The starting design was an antibody Fv directed at a PTS EIIA type-4 domain-containing protein from Lactobacillus.

Target sequence: MSQFIIATHSYLADGYKNSINFFNSTITNVHFINAYVDEQKNFAEELKSLLDKFKSEQVIILTDMPGGSVNKEALNLIKDYDCKVVSGINLSLVLELVMNTDNKISDETIKTAVDQARNQIVFINDLLKGDDLDD

Starting design: VH: EVQLVESGGGLVQPGGSLRLSCAASGFPIYAYYIHWVRQSPGKGLEWVARIRPIEGSIRYADSVKGRFTISADTSKNTAYLQMNSLRAEDTAIYYCSRGSFLLIFYLVYWGQGTLVTVSS VL: DIQMTQSPILLSASVGDRVTITCRASQDVYDLLAWYQQRTNGSPRLLIYSANRLQSGVPSRFSGSRSGTDFTLTISSLQPEDEADYYCQQVFSLPWTFGAGTKVEIK

Computed backbone of the complex, before any changes:
């Protein structure tokens, strides 16, 4: 089973934790790091600890912003680990990926999900002429 | 892996009732839109109803409103279509289908279908 | 309701041919249009979403395009396994509606 690490500036990762549990309370393969909120915790050490714990499994790291400090620290660590990093995440992307129970998620599957996730950022006022956005 | 298996189709007289089941595996139906879509030789493919259990969201096509009821039993991971006051034009293969979180409006996964025949 | 007018109803072509199927929406549906394939005795299969995006696992010879309310599914080089019925569907407004279908036959 693939393992996911959601790493964000501040408490955004806890927000994802609460939302994921709302949709599926039985998920156990998702881990959360709220970076830079506890002066006694080092983000790079927390991330490394999780990567060491799951060395024999596929790990996919989900970060809040491309080019942010959280993302840069993740990239520095993956030099020593065989893992994937997806940045600029939204809730639909996170749910789609973490609900996948395959032991290994292909690069093609990740790239397809990322492309679909870009279409989730929509200026809804352009769609107000439509009758059904009741999602 | 995601699987959807329809059952409960059969022959029924006009005015009769029938209940279809859509047994889901590989995902919790609680979180997803589950649809019923039917296919007949005369009318082709027709969307019938949808449910998203987590939101309590239910919608029906006008042609079945008041006669059909969609529901879900989360503990059995199964969706249902209760069909009452059946008419000849309800004769079709009934599919259940699921969207995804990224393709929320699209019919991404389909079952194999179950045949409903409404005939005297 | 939004009507989806699909043409041709029947298309007969040889292996290797470029095949084009069209679908016209009775009003603007933006790019919220899907194409499905259904082989004999099979269930529908999503080929194209968002008018021109290829679903995972679908061969690259399939493509979609949009011009206003006119949508096109193209098979660049028809293969024997492409013999099937093809349907468009708008997902902009309930009720979601399908085209009547195009049967593609191999000569």
């Amino acid at each position: 089973m693939s393992q996911f690490i959601i790493a964000t500036h501040s408490y955004l990762a806890d927000g994802y934790k609460n939302s994921i549990n709302f949709f599926n309370s039985t998920i156990t393969n998702v881990h959360f790091i709220n970076a830079y909120v506890d002066e006694q915790k080092n983000f790079a050490e927390e991330l490394k600890s999780l990567l060491d714990k799951f060395k024999s499994e596929q790990v996919i790291i989900l970060t809040d912003m491309p080019g942010g400090s959280v993302n840069k620290e993740a990239l520095n660590l993956i030099k020593d680990y065989d893992c994937k990093v997806v940045s600029g995440i939204n809730l639909s992307l996170v749910l789609e990926l973490v609900m996948n129970t395959d032991n290994k998620i292909s690069d093609e599957t990740i790239k397809t999900a990322v492309d679909q996730a870009r279409n989730q950022i929509v200026f809804i006022n352009d769609l107000l002429k439509g009758d059904d956005l009741d999602d | 892996e995601v699987q959807l298996v329809e059952s409960g189709g059969g022959l029924v007289q006009p005015g009769g009732s029938l209940r279809l089941s859509c047994a889901a595996s590989g995902f919790p139906i609680y979180a997803y839109y589950i649809h019923w879509v039917r296919q007949s030789p005369g009318k082709g493919l027709e969307w019938v109803a949808r449910i998203r259990p987590i939101e309590g969201s239910i919608r029906y096509a006008d042609s079945v409103k008041g006669r059909f009821t969609i529901s879900a039993d989360t503990s059995k991971n199964t969706a249902y279509l209760q069909m009452n006051s059946l008419r000849a034009e309800d004769t079709a293969i009934y599919y259940c289908s699921r969207g995804s979180f990224l393709l929320i409006f699209y019919l991404v996964y389909w079952g194999q279908g179950t045949l409903v025949t409404v005939s005297s | 309701d939004i009507q989806m007018t699909q043409s041709p109803i029947l298309l007969s072509a040889s292996v290797g041919d470029r095949v084009t199927i069209t679908c016209r929406a009775s009003q603007d549906v933006y790019d919220l249009l899907a194409w499905y394939q259904q082989r004999t005795n099979g269930s529908p299969r999503l080929l194209i979403y968002s008018a021109n995006r290829l679903q995972s696992g679908v061969p690259s010879r399939f493509s979609g395009s949009r011009s206003g309310t006119d949508f096109t599914l193209t098979i660049s080089s028809l293969q024997p396994e492409d013999e099937a019925d093809y349907y468009c569907q708008q997902v902009f407004s309930l009720p979601w509606t399908f085209g009547a279908g195009t049967k593609v036959e191999i000569k």

Residues are numbered sequentially along each chain. All structures and outcomes here were computed, so every effect on binding is a prediction and none is a measurement.

CDR-H3 lay against the target's helices. Heavy F101 packed on F23, S92, L95 and M99, and heavy L102 on S92, L93, E96, A113, Q116 and A117, while their backbones hydrogen-bonded to E96 and Q120 respectively. Heavy A31 rested on target F23, and heavy I54 on F22 and F23. Light Y49 hydrogen-bonded to target Q116, and light R53 formed a salt bridge with D115. Both chains also met the target's acidic C-terminal stretch, D126 to D135.

## Candidate 1

Heavy Y33L/L103E was computed to be strongly unfavorable. Heavy Y33 had packed on and hydrogen-bonded to target D135, and heavy L103 had packed on Q116. The variant had no reliable pose, so its contacts could not be read. Leucine lacks tyrosine's hydroxyl, and glutamate brought negative charge toward an already acidic surface; either could have contributed.

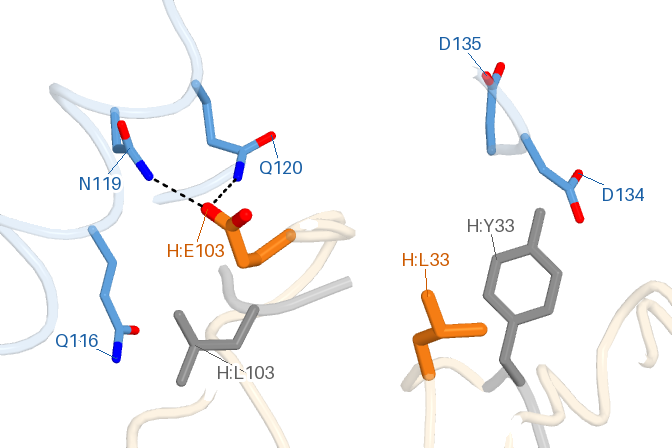
Heavy Y33L/L103E is shown with target Q116, N119, Q120, D134 and D135, with old side chains gray, new ones orange and target residues blue. Dashes in these pictures mark polar contacts in a single prediction; the discussion ignores those that don't recur across predictions.

## Candidate 2

With heavy F101K and light Y30I/L94R/W96K, predicted binding was far weaker. Heavy F101 had occupied a largely hydrophobic patch, and light Y30 had packed on target L127 and hydrogen-bonded to the D126 backbone. Light L94 and, marginally, W96 had met target D132. No dependable pose emerged. Positive charge might suit the acidic tail, but lysine is a poor match for the patch around target L95, and isoleucine cannot make tyrosine's hydrogen bond.

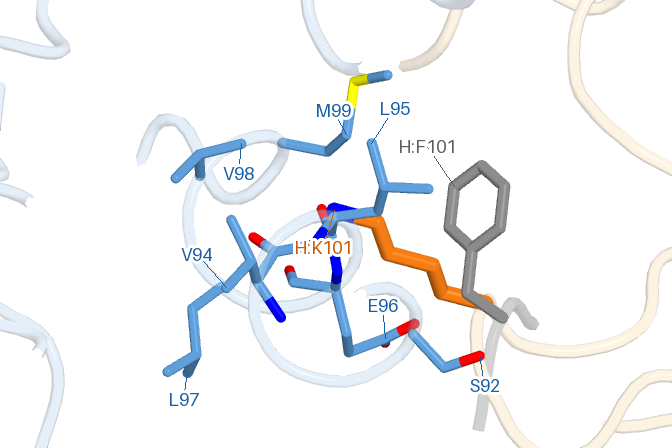
Heavy F101K, laid onto the earlier design's pose, is shown with target S92, L95, E96, M99 and their neighbors.

## Candidate 3

Heavy Y30F left predicted binding about the same. Both rings only grazed target F22 and F23, which suggests the hydroxyl did little at this edge of the interface. The starting design remained the best design so far.

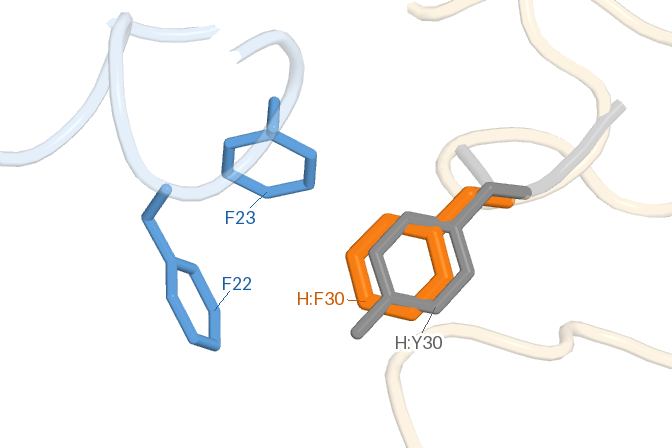
Heavy Y30F is shown beside target F22 and F23.

## Candidate 4

Heavy Y33F/L103I gave a poorer predicted binder. Phenylalanine removed the hydroxyl available to target D135, and isoleucine moved the branch point of the side chain that had packed on Q116. Both are conservative replacements, yet the variant could not be placed with confidence, and their effects could not be separated.

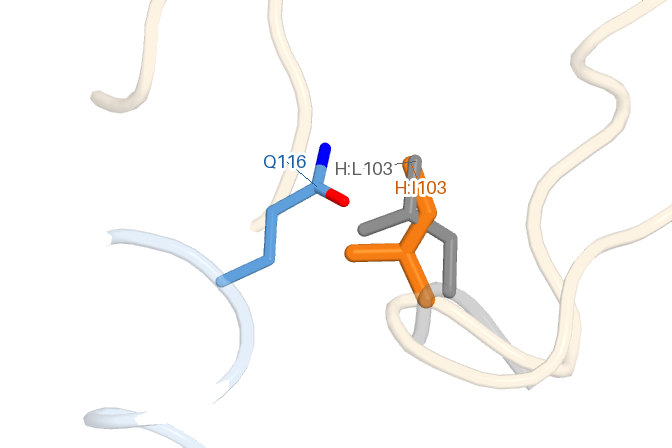
Heavy L103I is shown beside target Q116.

## Candidate 5

Heavy Y32E with light S50R was expected to hurt badly. Heavy Y32 had only brushed target M99, and light S50 had made no stable contact. Those sparse contacts did not explain the loss, and the new pose was uncertain. A carboxylate near methionine, or a long arginine in place of a small serine, may have been hard to accommodate.

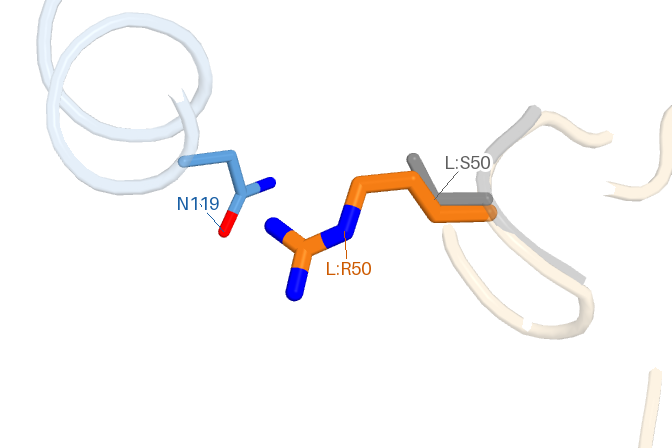
Light S50R, laid onto the earlier design's pose, is shown near target N119.

## Candidate 6

Predicted binding was much weaker for heavy Y30F/Y33F/S100Q with light F92D. The variant had no trustworthy pose. Heavy Y30F had been neutral alone, pointing toward the other replacements. Heavy Y33F again removed the hydroxyl near target D135, and glutamine lengthened a residue that had just reached E96. Light F92D exchanged a ring packed on target K129 and G130 for a negative charge near the tail's aspartates.

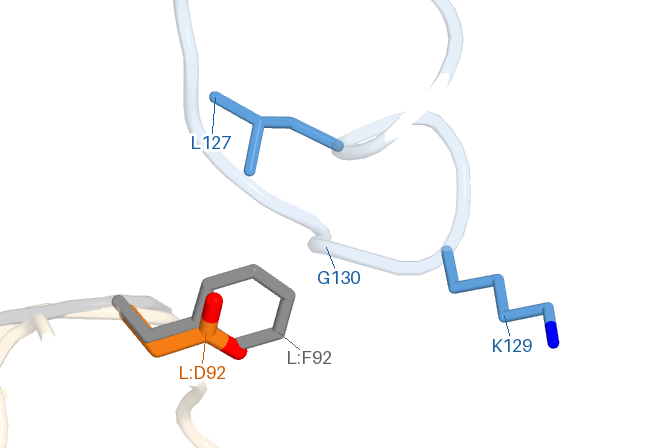
Light F92D, laid onto the earlier design's pose, is shown with target L127, K129 and G130.

## Candidate 7

Heavy Y30S/I54V was computed to be favorable and became the best design so far. Heavy V54 kept the packing on target F22 and F23, while heavy S30 only skimmed F23. Light L94 stopped packing on target D132. Smaller side chains may have let the heavy loops settle more easily around the two phenylalanines, though the contacts showed no clear gain and neither replacement was tested alone.

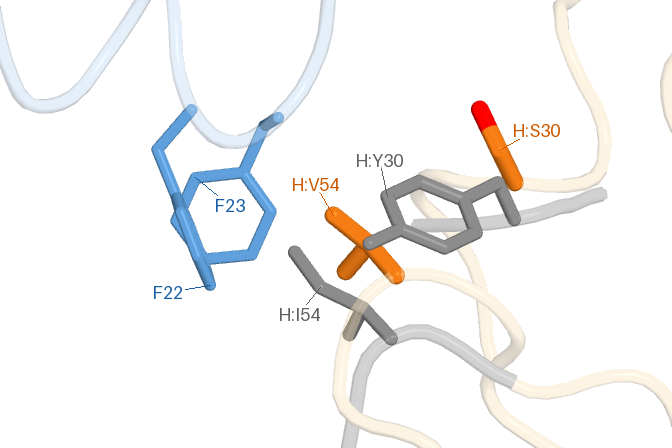
Heavy Y30S/I54V is shown with target F22 and F23.

## Candidate 8

Heavy Y33N/L102G/F105N with light R53L made a far poorer predicted binder. In the best design so far, heavy Y33 no longer held a stable contact, but heavy L102 packed broadly across the helices and heavy F105 lay on target D134. Light R53 paired with target D115 and hydrogen-bonded to N119. No reliable pose was found for the variant. Glycine removed a central side chain and leucine could not form the salt bridge, both plausible causes.

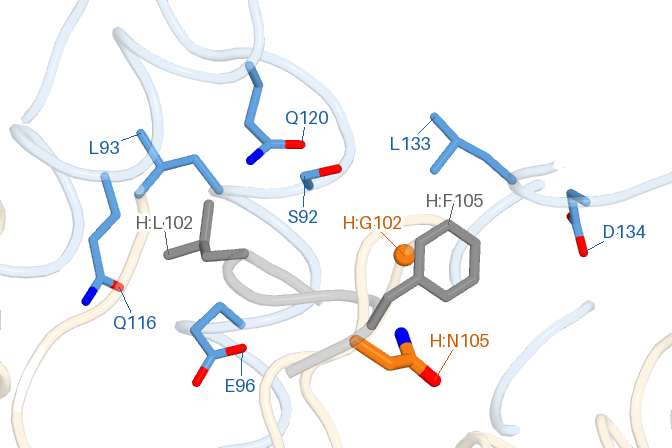
Heavy L102G/F105N, laid onto the earlier design's pose, is shown with target S92, L93, E96, Q116, Q120, L133 and D134.

## Candidate 9

Predicted binding was stronger with heavy S30N/S57N/S100T and light F92L, and all four were carried forward. Heavy N30 and T100 kept slight contacts with target F23 and E96 respectively, and heavy N57 newly brushed D134 and D135. Light L92 packed on target G130, as phenylalanine had. Heavy F101 lost its packing on F23. These small shifts did not account for the gain.

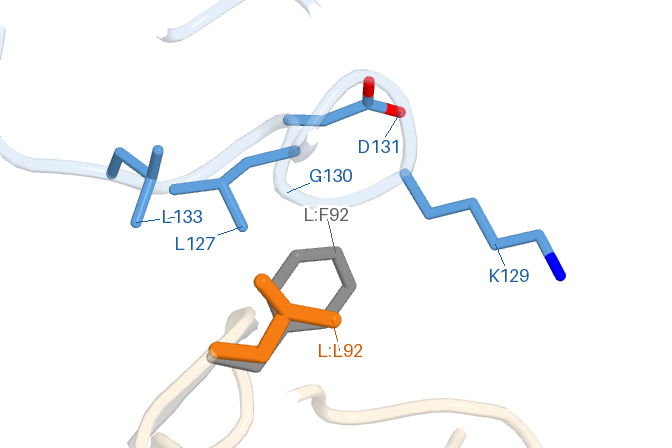
Light F92L is shown with target L127, K129, G130, D131 and L133.

## Candidate 10

Heavy Y33M/V54I/L102I with light R53K was computed to be highly unfavorable. Heavy I102 still packed on the helices but lost target L93 and the backbone hydrogen bond to Q120. Light K53 only grazed D115 and N119, without arginine's salt bridge. Heavy M33 lost a faint contact with the tail, while heavy I54 still met F22 and F23.

Elsewhere, heavy F101 traded target S92 for F23, and light Y30 and Y49 lost their hydrogen bonds to D126 and Q116. The spread of losses suggests that these similar-looking side chains shifted the whole fit.

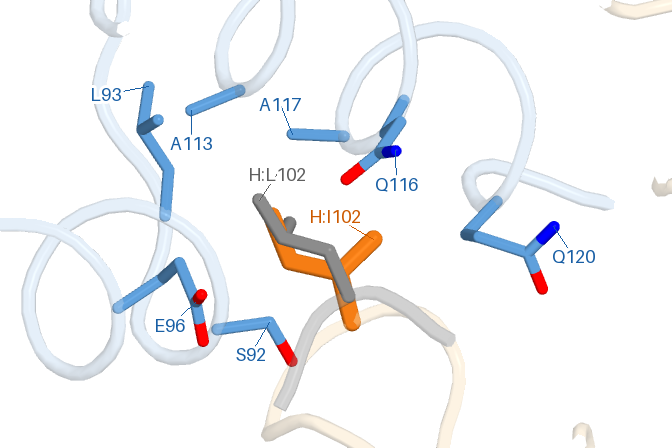
Heavy L102I is shown with target S92, L93, E96, A113, Q116, A117 and Q120.

## Candidate 11

Heavy N57S with light L92F was computed to be roughly neutral and was not kept. Heavy S57 brushed target D134 and D135 as asparagine had, and light F92 packed on L127 as well as G130. Since this undid half of candidate 9 at no clear cost, that earlier gain probably owed more to heavy N30, T100 or both.

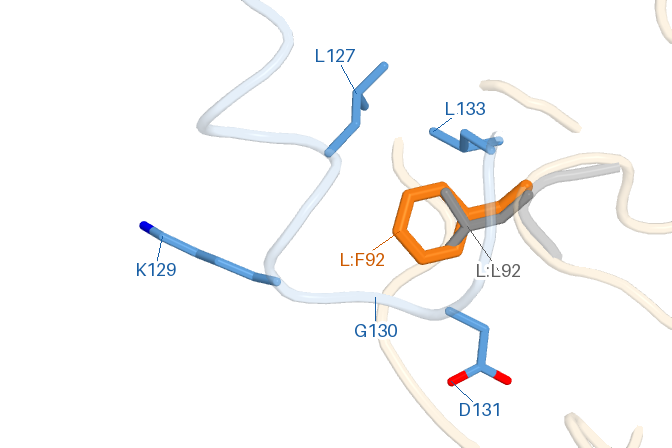
Light L92F is shown with target L127, K129, G130, D131 and L133.

## Candidate 12

Heavy Y32H/R50D was expected to hurt binding. Heavy Y32 had by now packed on target M99, and heavy R50 had lightly touched D132; neither new residue held a contact. The smaller, more polar histidine may have covered methionine less well, and aspartate may have been repelled by the acidic tail.

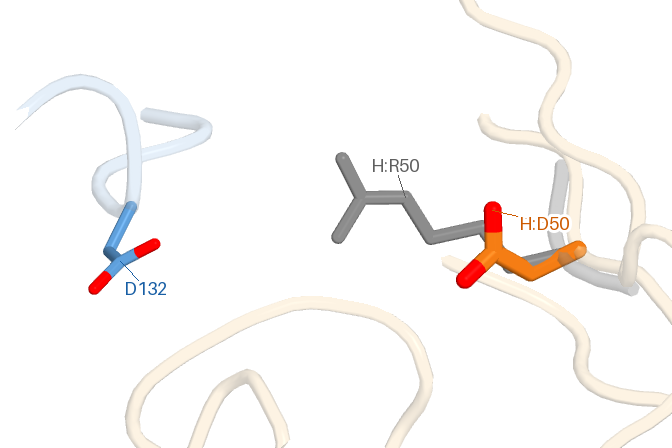
Heavy R50D is shown near target D132.

## Candidate 13

Heavy A31L alone made predicted binding far weaker. Alanine had packed on target F23, and with leucine there was no convincing pose. The likely reason was space: a methyl group fitted against the ring, whereas a larger side chain, even a hydrophobic one, would crowd it.

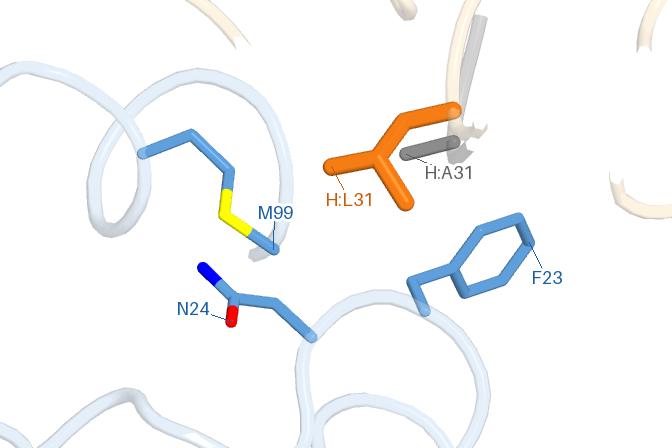
Heavy A31L is shown with target F23, N24 and M99.

## Candidate 14

Heavy N30Y/N57S with light D31N/L92F was a poorer predicted binder. Heavy Y30 grazed target F22 as well as F23, heavy S57 lost touch with the tail, and light 31 made no stable contact in either form. Light F92 packed on L127 and K129 in place of G130, and heavy F101 regained F23.

Because heavy N57S with light L92F had been neutral, heavy N30Y or light D31N was the likelier cause. A cost for tyrosine at heavy 30 would agree with candidate 7, though the contacts did not reveal one.

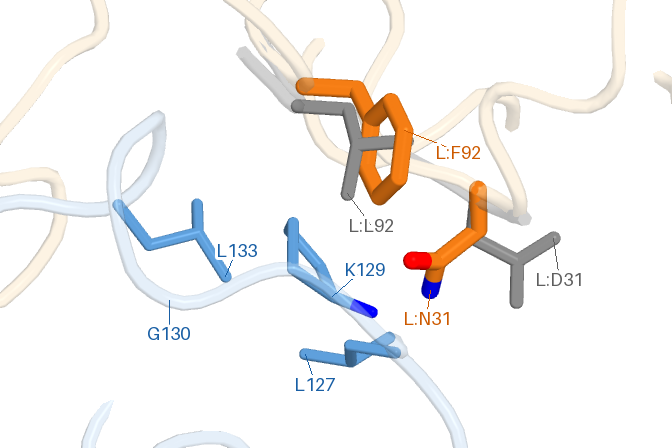
Light D31N/L92F is shown with target L127, K129, G130 and L133.

## Candidate 15

Light L32Y was expected to help, and it became part of the best design so far. Leucine had made no stable contact, whereas tyrosine packed on target L127 and L133. The longer aromatic side chain apparently reached hydrophobic surface among the tail's aspartates. As the only replacement, it could be credited with the gain.

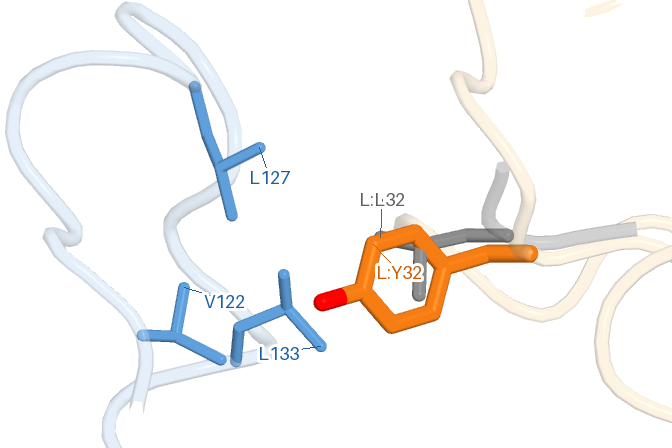
Light L32Y is shown with target V122, L127 and L133.

## Candidate 16

For heavy P28D/F101Y, predicted binding was much weaker. Heavy P28 had packed on target M99, and aspartate did not. Heavy Y101 kept the contacts with S92, L95 and E96, including the backbone hydrogen bond, and added F23. However, heavy Y32 came off M99 and heavy R52 came off F23. Charge near the methionine or a hydroxyl in the hydrophobic patch could have unsettled this region.

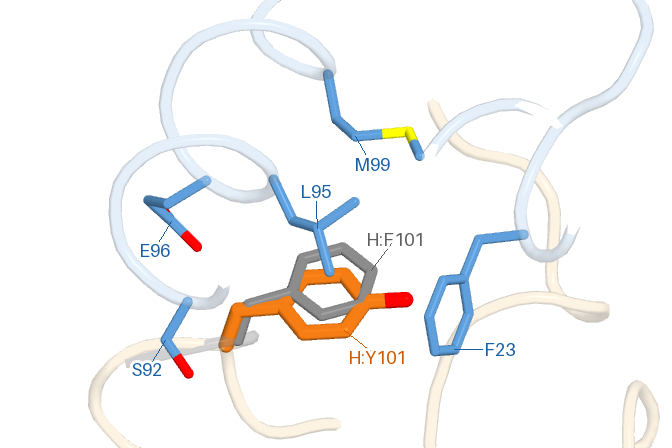
Heavy F101Y is shown with target F23, S92, L95, E96 and M99.

## Candidate 17

Heavy T100Y was computed to be strongly unfavorable. Threonine had only just reached target E96, and the tyrosine variant had no reliable pose. A large ring next to heavy F101 and L102 probably clashed or reshaped the loop. Serine and threonine had both been accommodated here, while the candidates with glutamine or tyrosine fared badly.

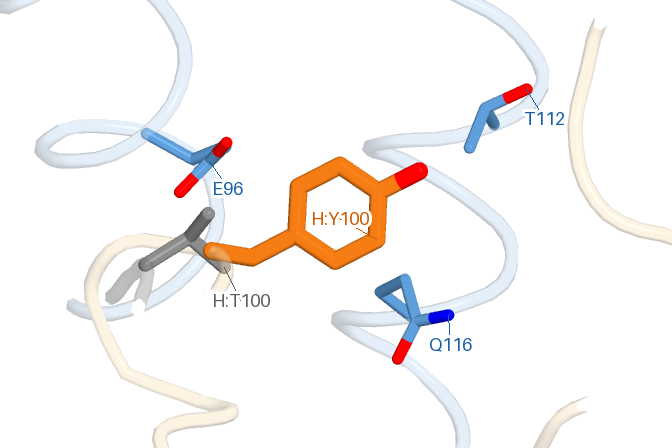
Heavy T100Y is shown with target E96, T112 and Q116.

## The resulting design

Candidate 15 was the best overall, carrying heavy Y30N/I54V/S57N/S100T and light L32Y/F92L relative to the start. Its predicted binding was far stronger than the starting design's, and its modeled interface was moderately confident.

Final design: VH: EVQLVESGGGLVQPGGSLRLSCAASGFPINAYYIHWVRQSPGKGLEWVARIRPVEGNIRYADSVKGRFTISADTSKNTAYLQMNSLRAEDTAIYYCSRGTFLLIFYLVYWGQGTLVTVSS VL: DIQMTQSPILLSASVGDRVTITCRASQDVYDYLAWYQQRTNGSPRLLIYSANRLQSGVPSRFSGSRSGTDFTLTISSLQPEDEADYYCQQVLSLPWTFGAGTKVEIK

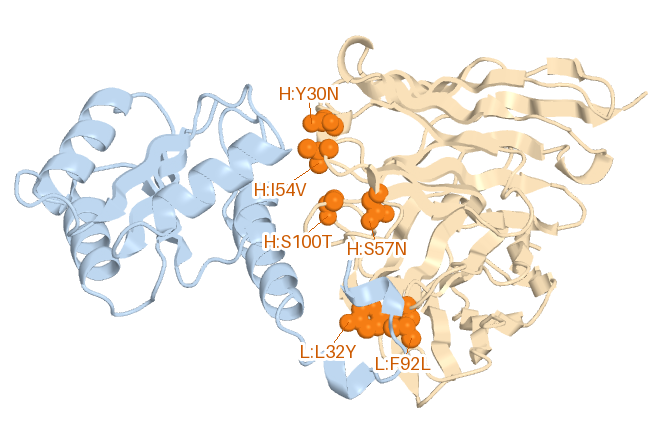
The final complex is shown with the target pale blue, the binder pale orange and side chains that differ from the start as orange spheres.

## What the predictions favor

The predictions favor a hydrophobic CDR-H3 core: phenylalanine at heavy 101 against target S92, L95 and E96, leucine at heavy 102 between the helices, and leucine at heavy 103 on Q116. Backbone hydrogen bonds to target E96 and Q120 accompany that packing. These positions changed only alongside others, so their individual importance is inferred.

Around target F22 and F23, the preference is for compact residues: alanine at heavy 31, valine at heavy 54 and probably a small polar residue at heavy 30. Heavy R52 also packs on F23, heavy P28 and Y32 cover M99, and heavy 100 is best kept small.

On the light chain, the predictions favor Y32 on target L127 and L133, with Y30 packing on L127 and bonding to the nearby backbone, Y49 bonding to Q116, and R53 pairing with D115. Light 92 appears to accept leucine or phenylalanine.

The clearest things to avoid are bulky side chains at heavy 31 and 100. Every candidate that introduced an acidic residue or replaced heavy Y33 was also a poorer predicted binder, although each carried other replacements too.